# Side-chain swaps in a nanobody against a Bacillus cereus group response regulator

The nanobody covered a patch of helix and loops on its target, a response regulator from the Bacillus cereus group, where exposed phenylalanines and prolines lay among charged side chains. All structures and changes in binding described here came from calculation, not experiment.

Target sequence: MQKVVLGMKYEPFYKFFLDHFQGDFDICETNINKFEDVNTYVSQYKPEVLIFAEQFLEFEDEDNKDEKIIELIKSLSKNIRVCYMCIRNIDDPFFDQLKELGITDIFYTPEIDMNRIKQQLKKRANKDNVVFYGTTEPIK

Starting nanobody: QVQLQESGGGLVQPGGSLRLSCAASGTTLSRYLIGWYRQAPGKERELVASIISPDYTDYAESVEGRFTISRDNVKNTLYLQMNSLKPEDTAMYYCRDYVIESWGQGTQVTVSS

In silico complex, binder last:
């Protein structure tokens, strides 16, 4: 089973992911509240997957959130697959930066579908695996 | 721009009941990733109950069995039914919508003999 670190607040998300993913993934128990805690647990557990959700974290520097996220992703081992969950608008230019870093697993959190996320993460990461859907915006 | 508004708080005796409501103005309140928090004076805000997904609702241990979170999709309203109230439940209660990234202004619940 792949080892997963959850880059999101412990409550209520750890138990939620554990209950849905147990049997398929090894969800590391982390006590995260702030964005700045994420790298500590990634370094400790050395996971195969980081599931990261910015909207479920507290940032010390909200004005530089995008830059801090990019710095984190650049600091990660190339072997770590990043699954990015967000509530951003589909045309947010931040996605271009993520694509340049090779992030292929992008989910729109408001319509969270745990089975879809599990099936996506069971496939090899590549540019054809990008999953991005908005509540109102069709993908062309 | 988006405003969440809580209502239904008040003064109640121990053992009593209240139902809190939360509505959104200017948008639809989210169906999931939504919940209730509370903050007593001098304490940190804590999770009370949340609806994370269609089949996943979470409660703080201190309120489990006494409180019920629910949503009315027609009325676009989130509820918290609070039964068997205790003095320890006295706090300002807030709704939180993680999709809208908004907090309400809160409604005071006071449980006193």
């Amino acid at each position: 089973m792949q080892k997963v670190v959850l880059g999101m607040k412990y409550e209520p998300f750890y138990k939620f992911f554990l209950d849905h993913f147990q049997g398929d993934f090894d969800i590391c128990e982390t006590n995260i509240n702030k964005f700045e805690d994420v790298n500590t647990y990634v370094s400790q557990y050395k996971p195969e997957v980081l599931i990261f959700a910015e909207q479920f974290l507290e940032f010390e520097d909200e004005d530089n959130k995008d830059e801090k996220i990019i710095e984190l992703i650049k600091s990660l081992s190339k072997n770590i697959r990043v699954c990015y969950m967000c509530i951003r608008n589909i045309d947010d230019p931040f996605f271009d930066q993520l694509k340049e870093l090779g992030i292929t697993d992008i989910f729109y959190t408001p319509e969270i579908d745990m089975n879809r996320i599990k099936q996506q993460l069971k496939k090899r990461a590549n540019k054809d695996n990008v999953v991005f859907y908005g509540t109102t915006e069709p993908i062309k | 721009q988006v405003q969440l508004q809580e209502s239904g708080g008040g003064l109640v005796q121990p053992g009593g009941s209240l139902r809190l409501s939360c509505a959104a103005s200017g948008t639809t309140l989210s169906r999931y990733l939504i919940g209730w928090y509370r903050q007593a004076p001098g304490k940190e805000r804590e999770l009370v109950a949340s609806i994370i997904s269609p089949d996943y609702t979470d409660y703080a241990e201190s309120v489990e069995g006494r409180f019920t979170i629910s949503r009315d999709n027609v009325k676009n309203t989130l509820y918290l039914q609070m039964n068997s109230l205790k003095p320890e439940d006295t706090a300002m209660y807030y709704c939180r919508d993680y999709v809208i990234e908004s907090w309400g202004q809160g409604t005071q619940v006071t449980v006193s003999s």

Residues are numbered sequentially along each chain, not by an antibody scheme. In the starting model, the binder's framework L47 and CDR2 residues I52, S53 and Y56 covered target P12, F16, D19 and H20. Binder L33 in CDR1 and Y98 in CDR3 shared target F56, while V99 and E101 in CDR3 reached target P110 and I87.

## Mutant 1: Y56L, V99M, E101Q

Together, Y56L, V99M and E101Q were predicted to impair binding severely. Binder Y56 had rested against target F16 and H20 and hydrogen-bonded to D19, a bond that a leucine side chain cannot make. The CDR3 swaps altered the residues facing target P110 and I87. No reliable complex emerged, so the damage could not be apportioned.

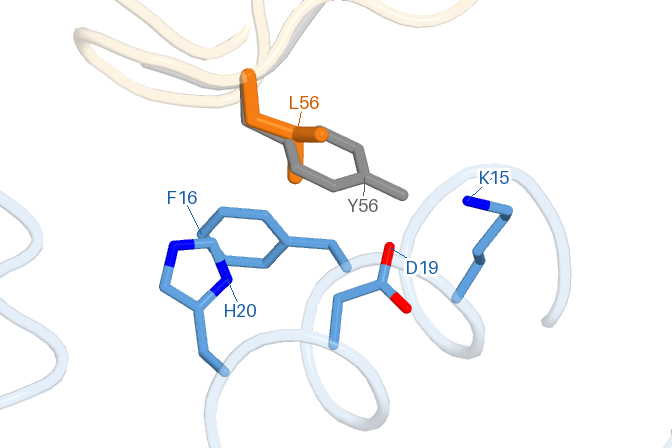
Y56L laid onto the earlier pose, with the old side chain gray, the new one orange and target K15, F16, D19 and H20 blue. Only one of the repeated predictions is pictured each time, with dashes for its possible hydrogen bonds; a bond that most other predictions lack is treated as absent in the text.

## Mutant 2: L33I, Y56T

The pair L33I and Y56T was strongly disfavored by the calculation. Isoleucine moved the branch point of the side chain that had met target F56 and T109, and threonine was probably too short to span target F16 and D19. The mutant could not be placed with confidence, leaving its contacts unknown.

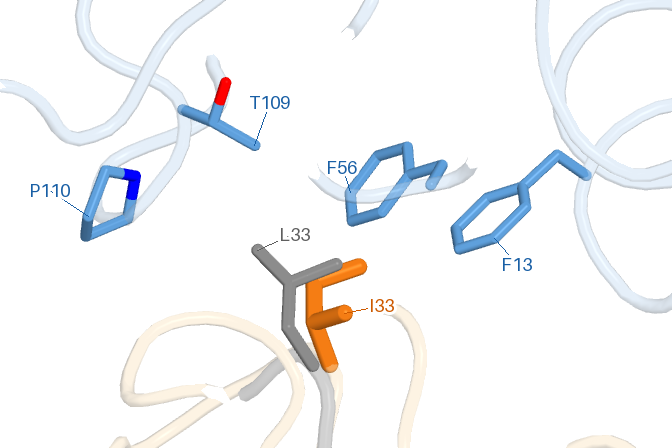
L33I overlaid on the earlier pose, near target F13, F56, T109 and P110.

## Mutant 3: Y56S, Y98M, V99M

With Y56S, Y98M and V99M, predicted binding fell sharply. The binder gave up the rings that had lain against target F16 and F56, and a flexible methionine replaced the compact valine beside target P110. Lost aromatic packing may explain why no dependable binding mode was found.

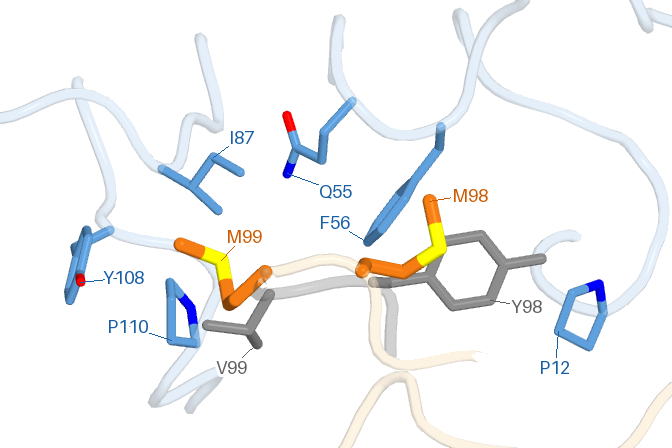
Y98M and V99M on the earlier pose, with target F56, I87 and P110.

## Mutant 4: I52V, T57I, E101R

The combination of I52V, T57I and E101R was predicted to improve binding, and it became the incumbent. Binder E101 had leaned on hydrophobic target I87. In a shifted pose, R101 formed a salt bridge with target E62, hydrogen-bonded to the backbone of E54 and L57, and lay against F59. A long cationic donor plausibly suited this acidic loop, despite target K65 nearby. Binder V52 kept target P12 and F16 and added F13, while I57 made no lasting contact.

Elsewhere, binder Y37 gained a hydrogen bond to the backbone of target E11, and binder Y98 left target F56 to bond with K9 and E58. Binder Y56 lost its bond to target D19, and V99 left target P110. With so much rearranged, no single swap earned the credit.

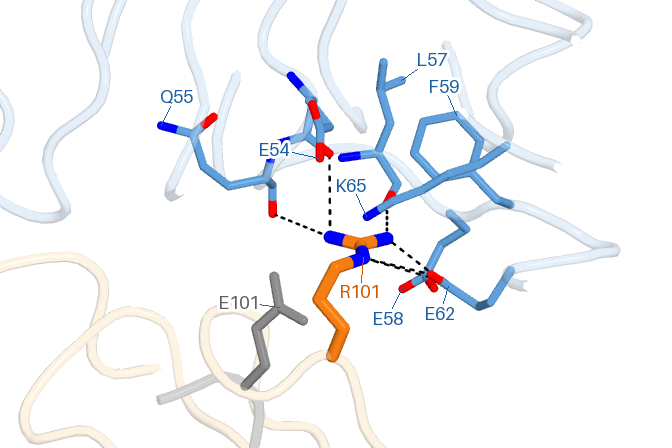
E101R beside target E54, L57, F59, E62 and K65.

## Mutant 5: S53D, R96S, V99A

Adding S53D, R96S and V99A was predicted to impair binding greatly, and left no trustworthy pose. In CDR3, serine could not keep the salt bridge from R96 to target E58, and alanine offered target I87 less surface than valine had. S53D put a negative charge where CDR2 had grazed target F16. Any of these could have contributed.

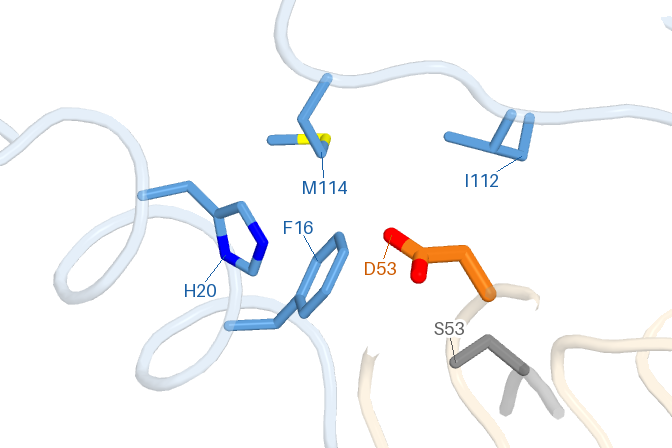
S53D with target F16, H20, I112 and M114.

## Mutant 6: Y56L, Y98D, R101V

The swaps Y56L, Y98D and R101V were heavily disfavored by the calculation. They removed the ring on target F16, the tyrosine bonded to target K9 and E58, and the arginine holding the acidic loop. Aspartate may also have repelled target E58, although the model was too uncertain to show this.

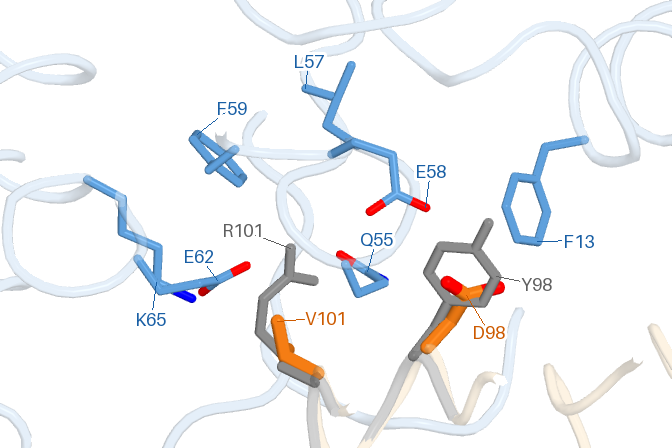
R101V and Y98D superimposed on the earlier pose, near target F13, E58, F59 and E62.

## Mutant 7: V52P, S53Y, Y56S

Changing CDR2 with V52P, S53Y and Y56S brought a large predicted loss of binding. Where serine had only brushed target F16, Y53 nestled among F13, F16, F17, F56 and I112. However, binder P52 and S56 both lost hold of target F16, and proline may have strained the loop. One well-surrounded new ring was evidently not enough to carry the set.

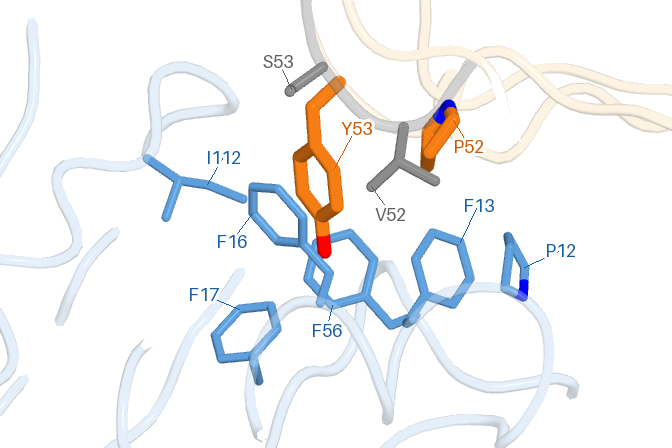
V52P and S53Y among target P12, F13, F16, F17, F56 and I112.

## Mutant 8: S53R, D58V

S53R with D58V was favored by the calculation, and both swaps were carried forward. Binder R53 lay against target F16, which serine had scarcely reached. Binder V58, also in CDR2, met target P12 as aspartate had, but with a nonpolar side chain. Fuller cover of the phenyl ring, removal of a charge beside the proline, or both could explain the gain.

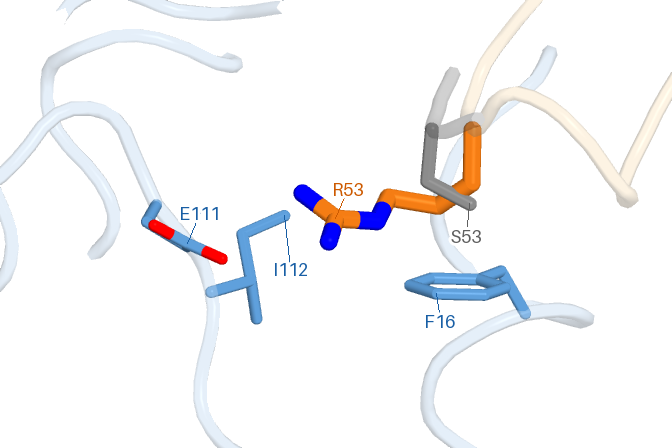
S53R with target F16, E111 and I112.

## Mutant 9: R31E, R101W

R31E and R101W were predicted to impair binding substantially. The nanobody adopted a different pose, with W101 against target I112 and without the arginine's bonds to target E62 and the backbone of E54, Q55 and L57. In CDR1, E31 lost only a glancing contact with target K140, so position 101 seemed the likelier cause.

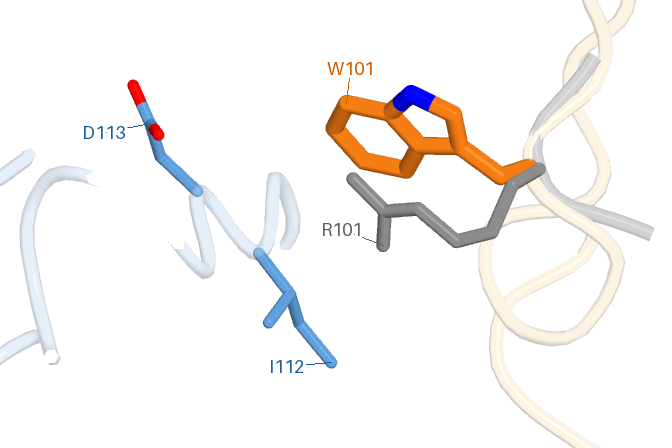
R101W near target I112 and D113, with the old binder laid onto the new pose.

## Mutant 10: Y32L, Y56F, R101Y

For Y32L, Y56F and R101Y, computed binding was far poorer than the incumbent's, and no credible complex formed. Binder Y32 had only skimmed target E111, and Y56F preserved the ring that had faced target F16. The biggest chemical loss was probably at 101, where tyrosine could supply neither arginine's charge nor its spread of hydrogen-bond donors.

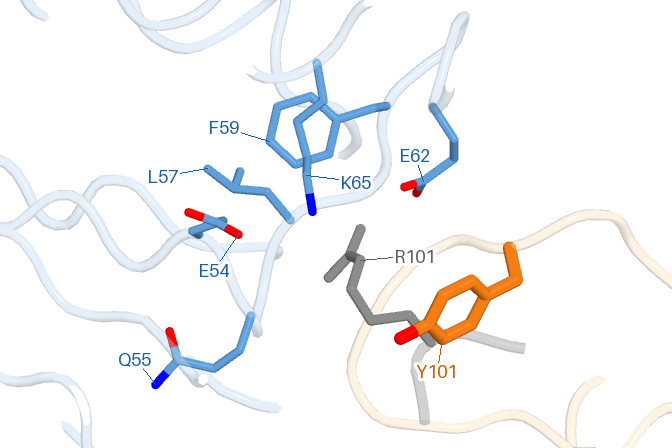
R101Y placed on the earlier pose beside target E54, Q55, L57, F59 and E62.

## Mutant 11: V52I, R101D

Pairing V52I with R101D was strongly disfavored by the calculation. Binder I52 kept valine's partners and added target Y10, but D101 had no stable contact, as might be expected of a carboxylate facing an acidic loop. Binder L33 gained target P110, while Y98 lost its bonds to target K9 and E58 and Y37 slipped off K9. The disturbance thus extended beyond the swapped residues.

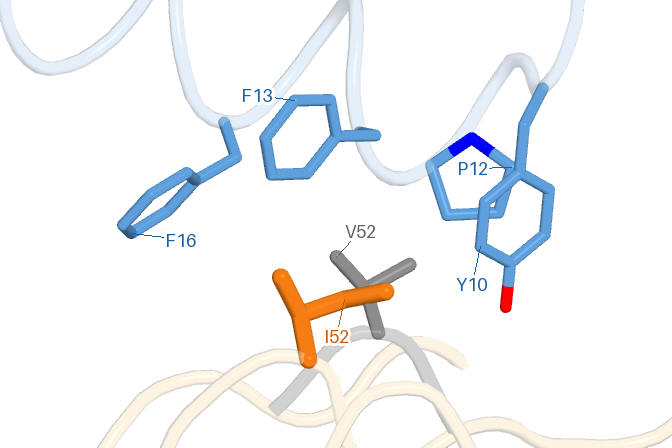
V52I against target Y10, P12, F13 and F16.

## Mutant 12: R31F, V52A, Y98F

The set R31F, V52A and Y98F was predicted to impair binding badly. Phenylalanine at 98 lacked the hydroxyl suited to bonding with target K9 and E58, and alanine at 52 offered less bulk to target P12, F13 and F16. Binder R31 had been peripheral. Without a reliable pose, these explanations remained inferences.

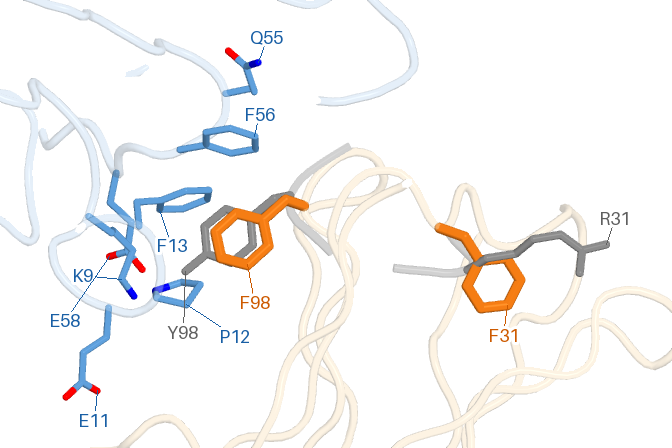
Y98F and R31F, with target residues including K9, F13 and E58.

## Mutant 13: L33V, Y56K

L33V plus Y56K fared far worse than the incumbent in the calculation. The pose changed, and although binder V33 still reached target F56, K56 found no steady partner. A flexible, charged lysine was probably a poor substitute for a flat ring against target F16.

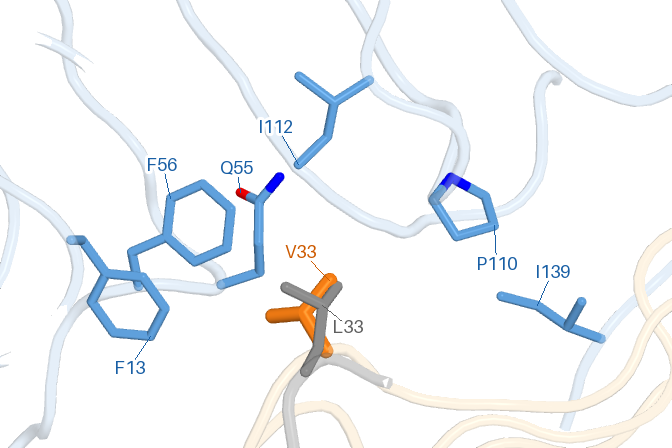
L33V near target F13, F56, P110 and I112.

## Mutant 14: Y32F, L33F

The CDR1 swaps Y32F and L33F were predicted to improve binding, giving a new incumbent. Binder F33 retained target F56 and extended to I112, suggesting that the larger ring filled this hydrophobic patch better than leucine. Position 32 merely traded a faint contact with target E111 for one with P110.

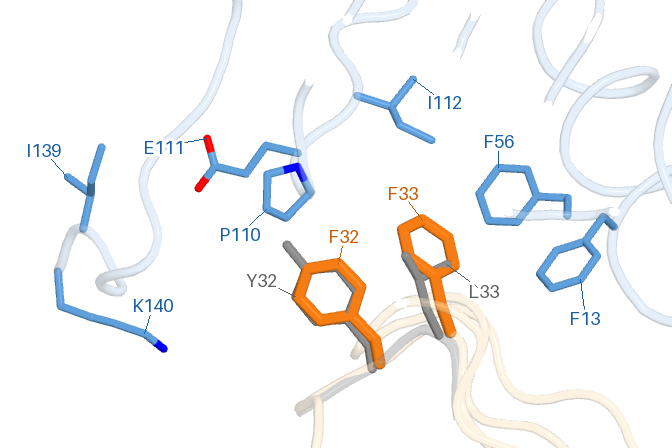
L33F and Y32F beside target F56, P110, E111 and I112.

## Mutant 15: S50D, Y56Q, R96Y

Introducing S50D, Y56Q and R96Y was sharply disfavored by the calculation, which could not settle on a pose. Aspartate brought a charge to a CDR2 position touching target P12. Glutamine replaced a tyrosine that covered target F16 and, in this incumbent, again bonded to D19. R96Y removed the charge paired with target E58. Each was a plausible liability.

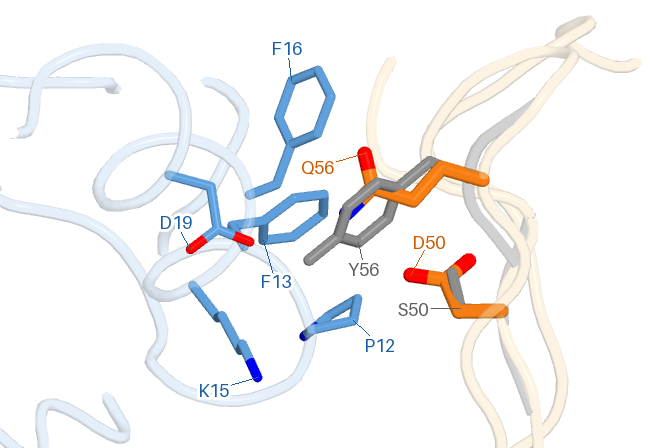
Y56Q and S50D mapped onto the earlier pose, near target P12, F16 and D19.

## Mutant 16: F33Y, I34V

F33Y and I34V were predicted to impair binding by a wide margin. Binder Y33 kept target F56 and I112 and added F13, while position 34 stayed off the interface. CDR3 gained contacts with target P110, E54 and Q55, but binder Y37 lost contacts with target K9 and E11, and V52 lost target F13. Burying a hydroxyl may have been costly, though these mixed changes did not clearly explain so large a drop.

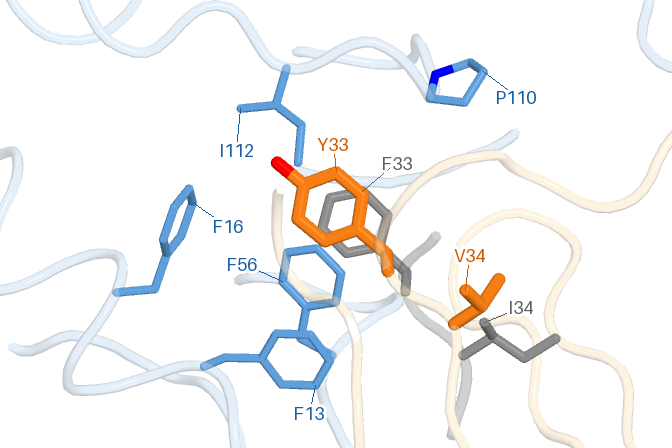
F33Y and I34V with target F13, F56 and I112.

## Mutant 17: L29I, F32Y, I34V

L29I, F32Y and I34V left predicted binding essentially unchanged, and the incumbent was kept. Binder positions 29 and 34 had no persistent target contact before or after, and Y32 returned to the edge of target E111. This tolerance pointed toward position 33 as the main influence in mutants 14 and 16, without isolating it.

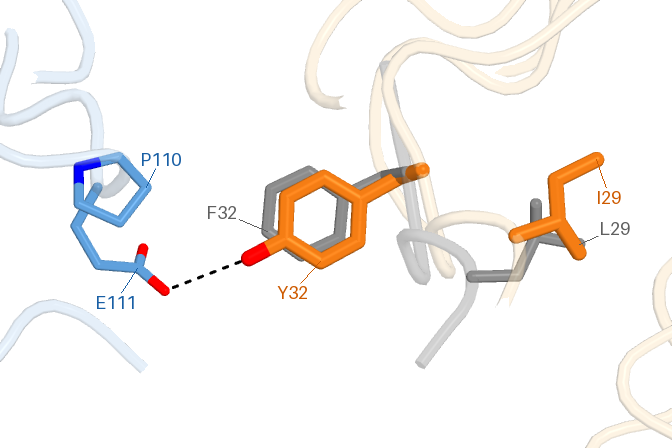
F32Y and L29I with target P110 and E111.

## Mutant 18: Y56L, V99A

Combining Y56L with V99A was greatly disfavored by the calculation. Leucine lacked the ring and hydroxyl that had engaged target F16 and D19, and alanine shortened the side chain on target I87. No convincing arrangement was found, and the two effects could not be separated.

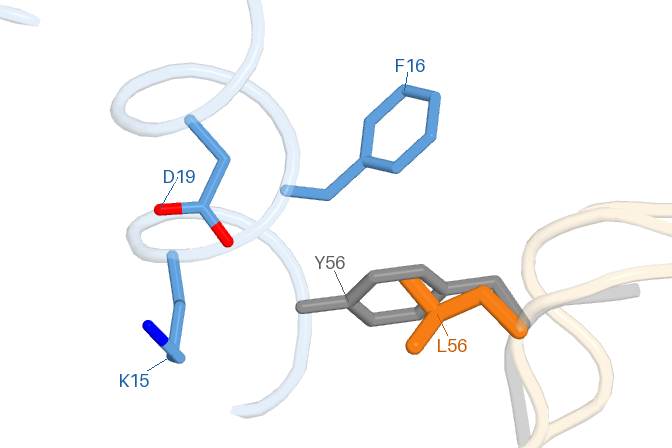
Y56L near target K15, F16 and D19.

## The resulting design and the target's preferences

The best design was mutant 14, which was predicted to bind far better than the start. It carried Y32F, L33F, I52V, S53R, T57I, D58V and E101R.

Final nanobody: QVQLQESGGGLVQPGGSLRLSCAASGTTLSRFFIGWYRQAPGKERELVASIVRPDYIVYAESVEGRFTISRDNVKNTLYLQMNSLKPEDTAMYYCRDYVIRSWGQGTQVTVSS

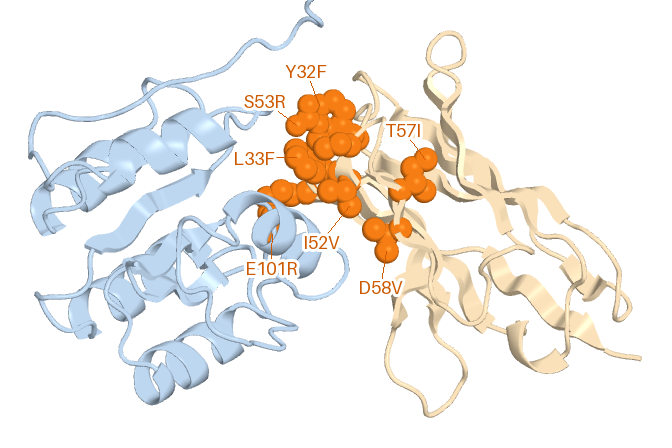
The whole final complex, with the target pale blue, the binder pale orange and side chains that differ from the start as orange spheres.

On the target's hydrophobic patch, the predictions favored close nonpolar cover. Binder V52 sat against target P12, F13 and F16, binder L47, S50 and V58 surrounded P12, and binder F33 spanned target F56 and I112. Target F16 also took the long side chain of binder R53 and the ring of Y56, which could bond to target D19. Every mutant replacing Y56 was strongly disfavored, although none changed it alone.

On the polar loops, the predictions favored positive charge and hydrogen bonding: arginine at binder 101 for target E62 and the nearby backbone, arginine at 96 for target E58, and tyrosines at 37 and 98 around target K9. Binder V99 added a small hydrophobic contact with target I87.

The calculations argued against acidic residues at binder 50, 53, 98 and 101, uncharged replacements for R96 or R101, shrinking V52 or V99, and adding a hydroxyl at 33. Because swaps came in groups, these are inferences, but more than once a mutant gained new contacts while losing established ones and was predicted to bind much less well.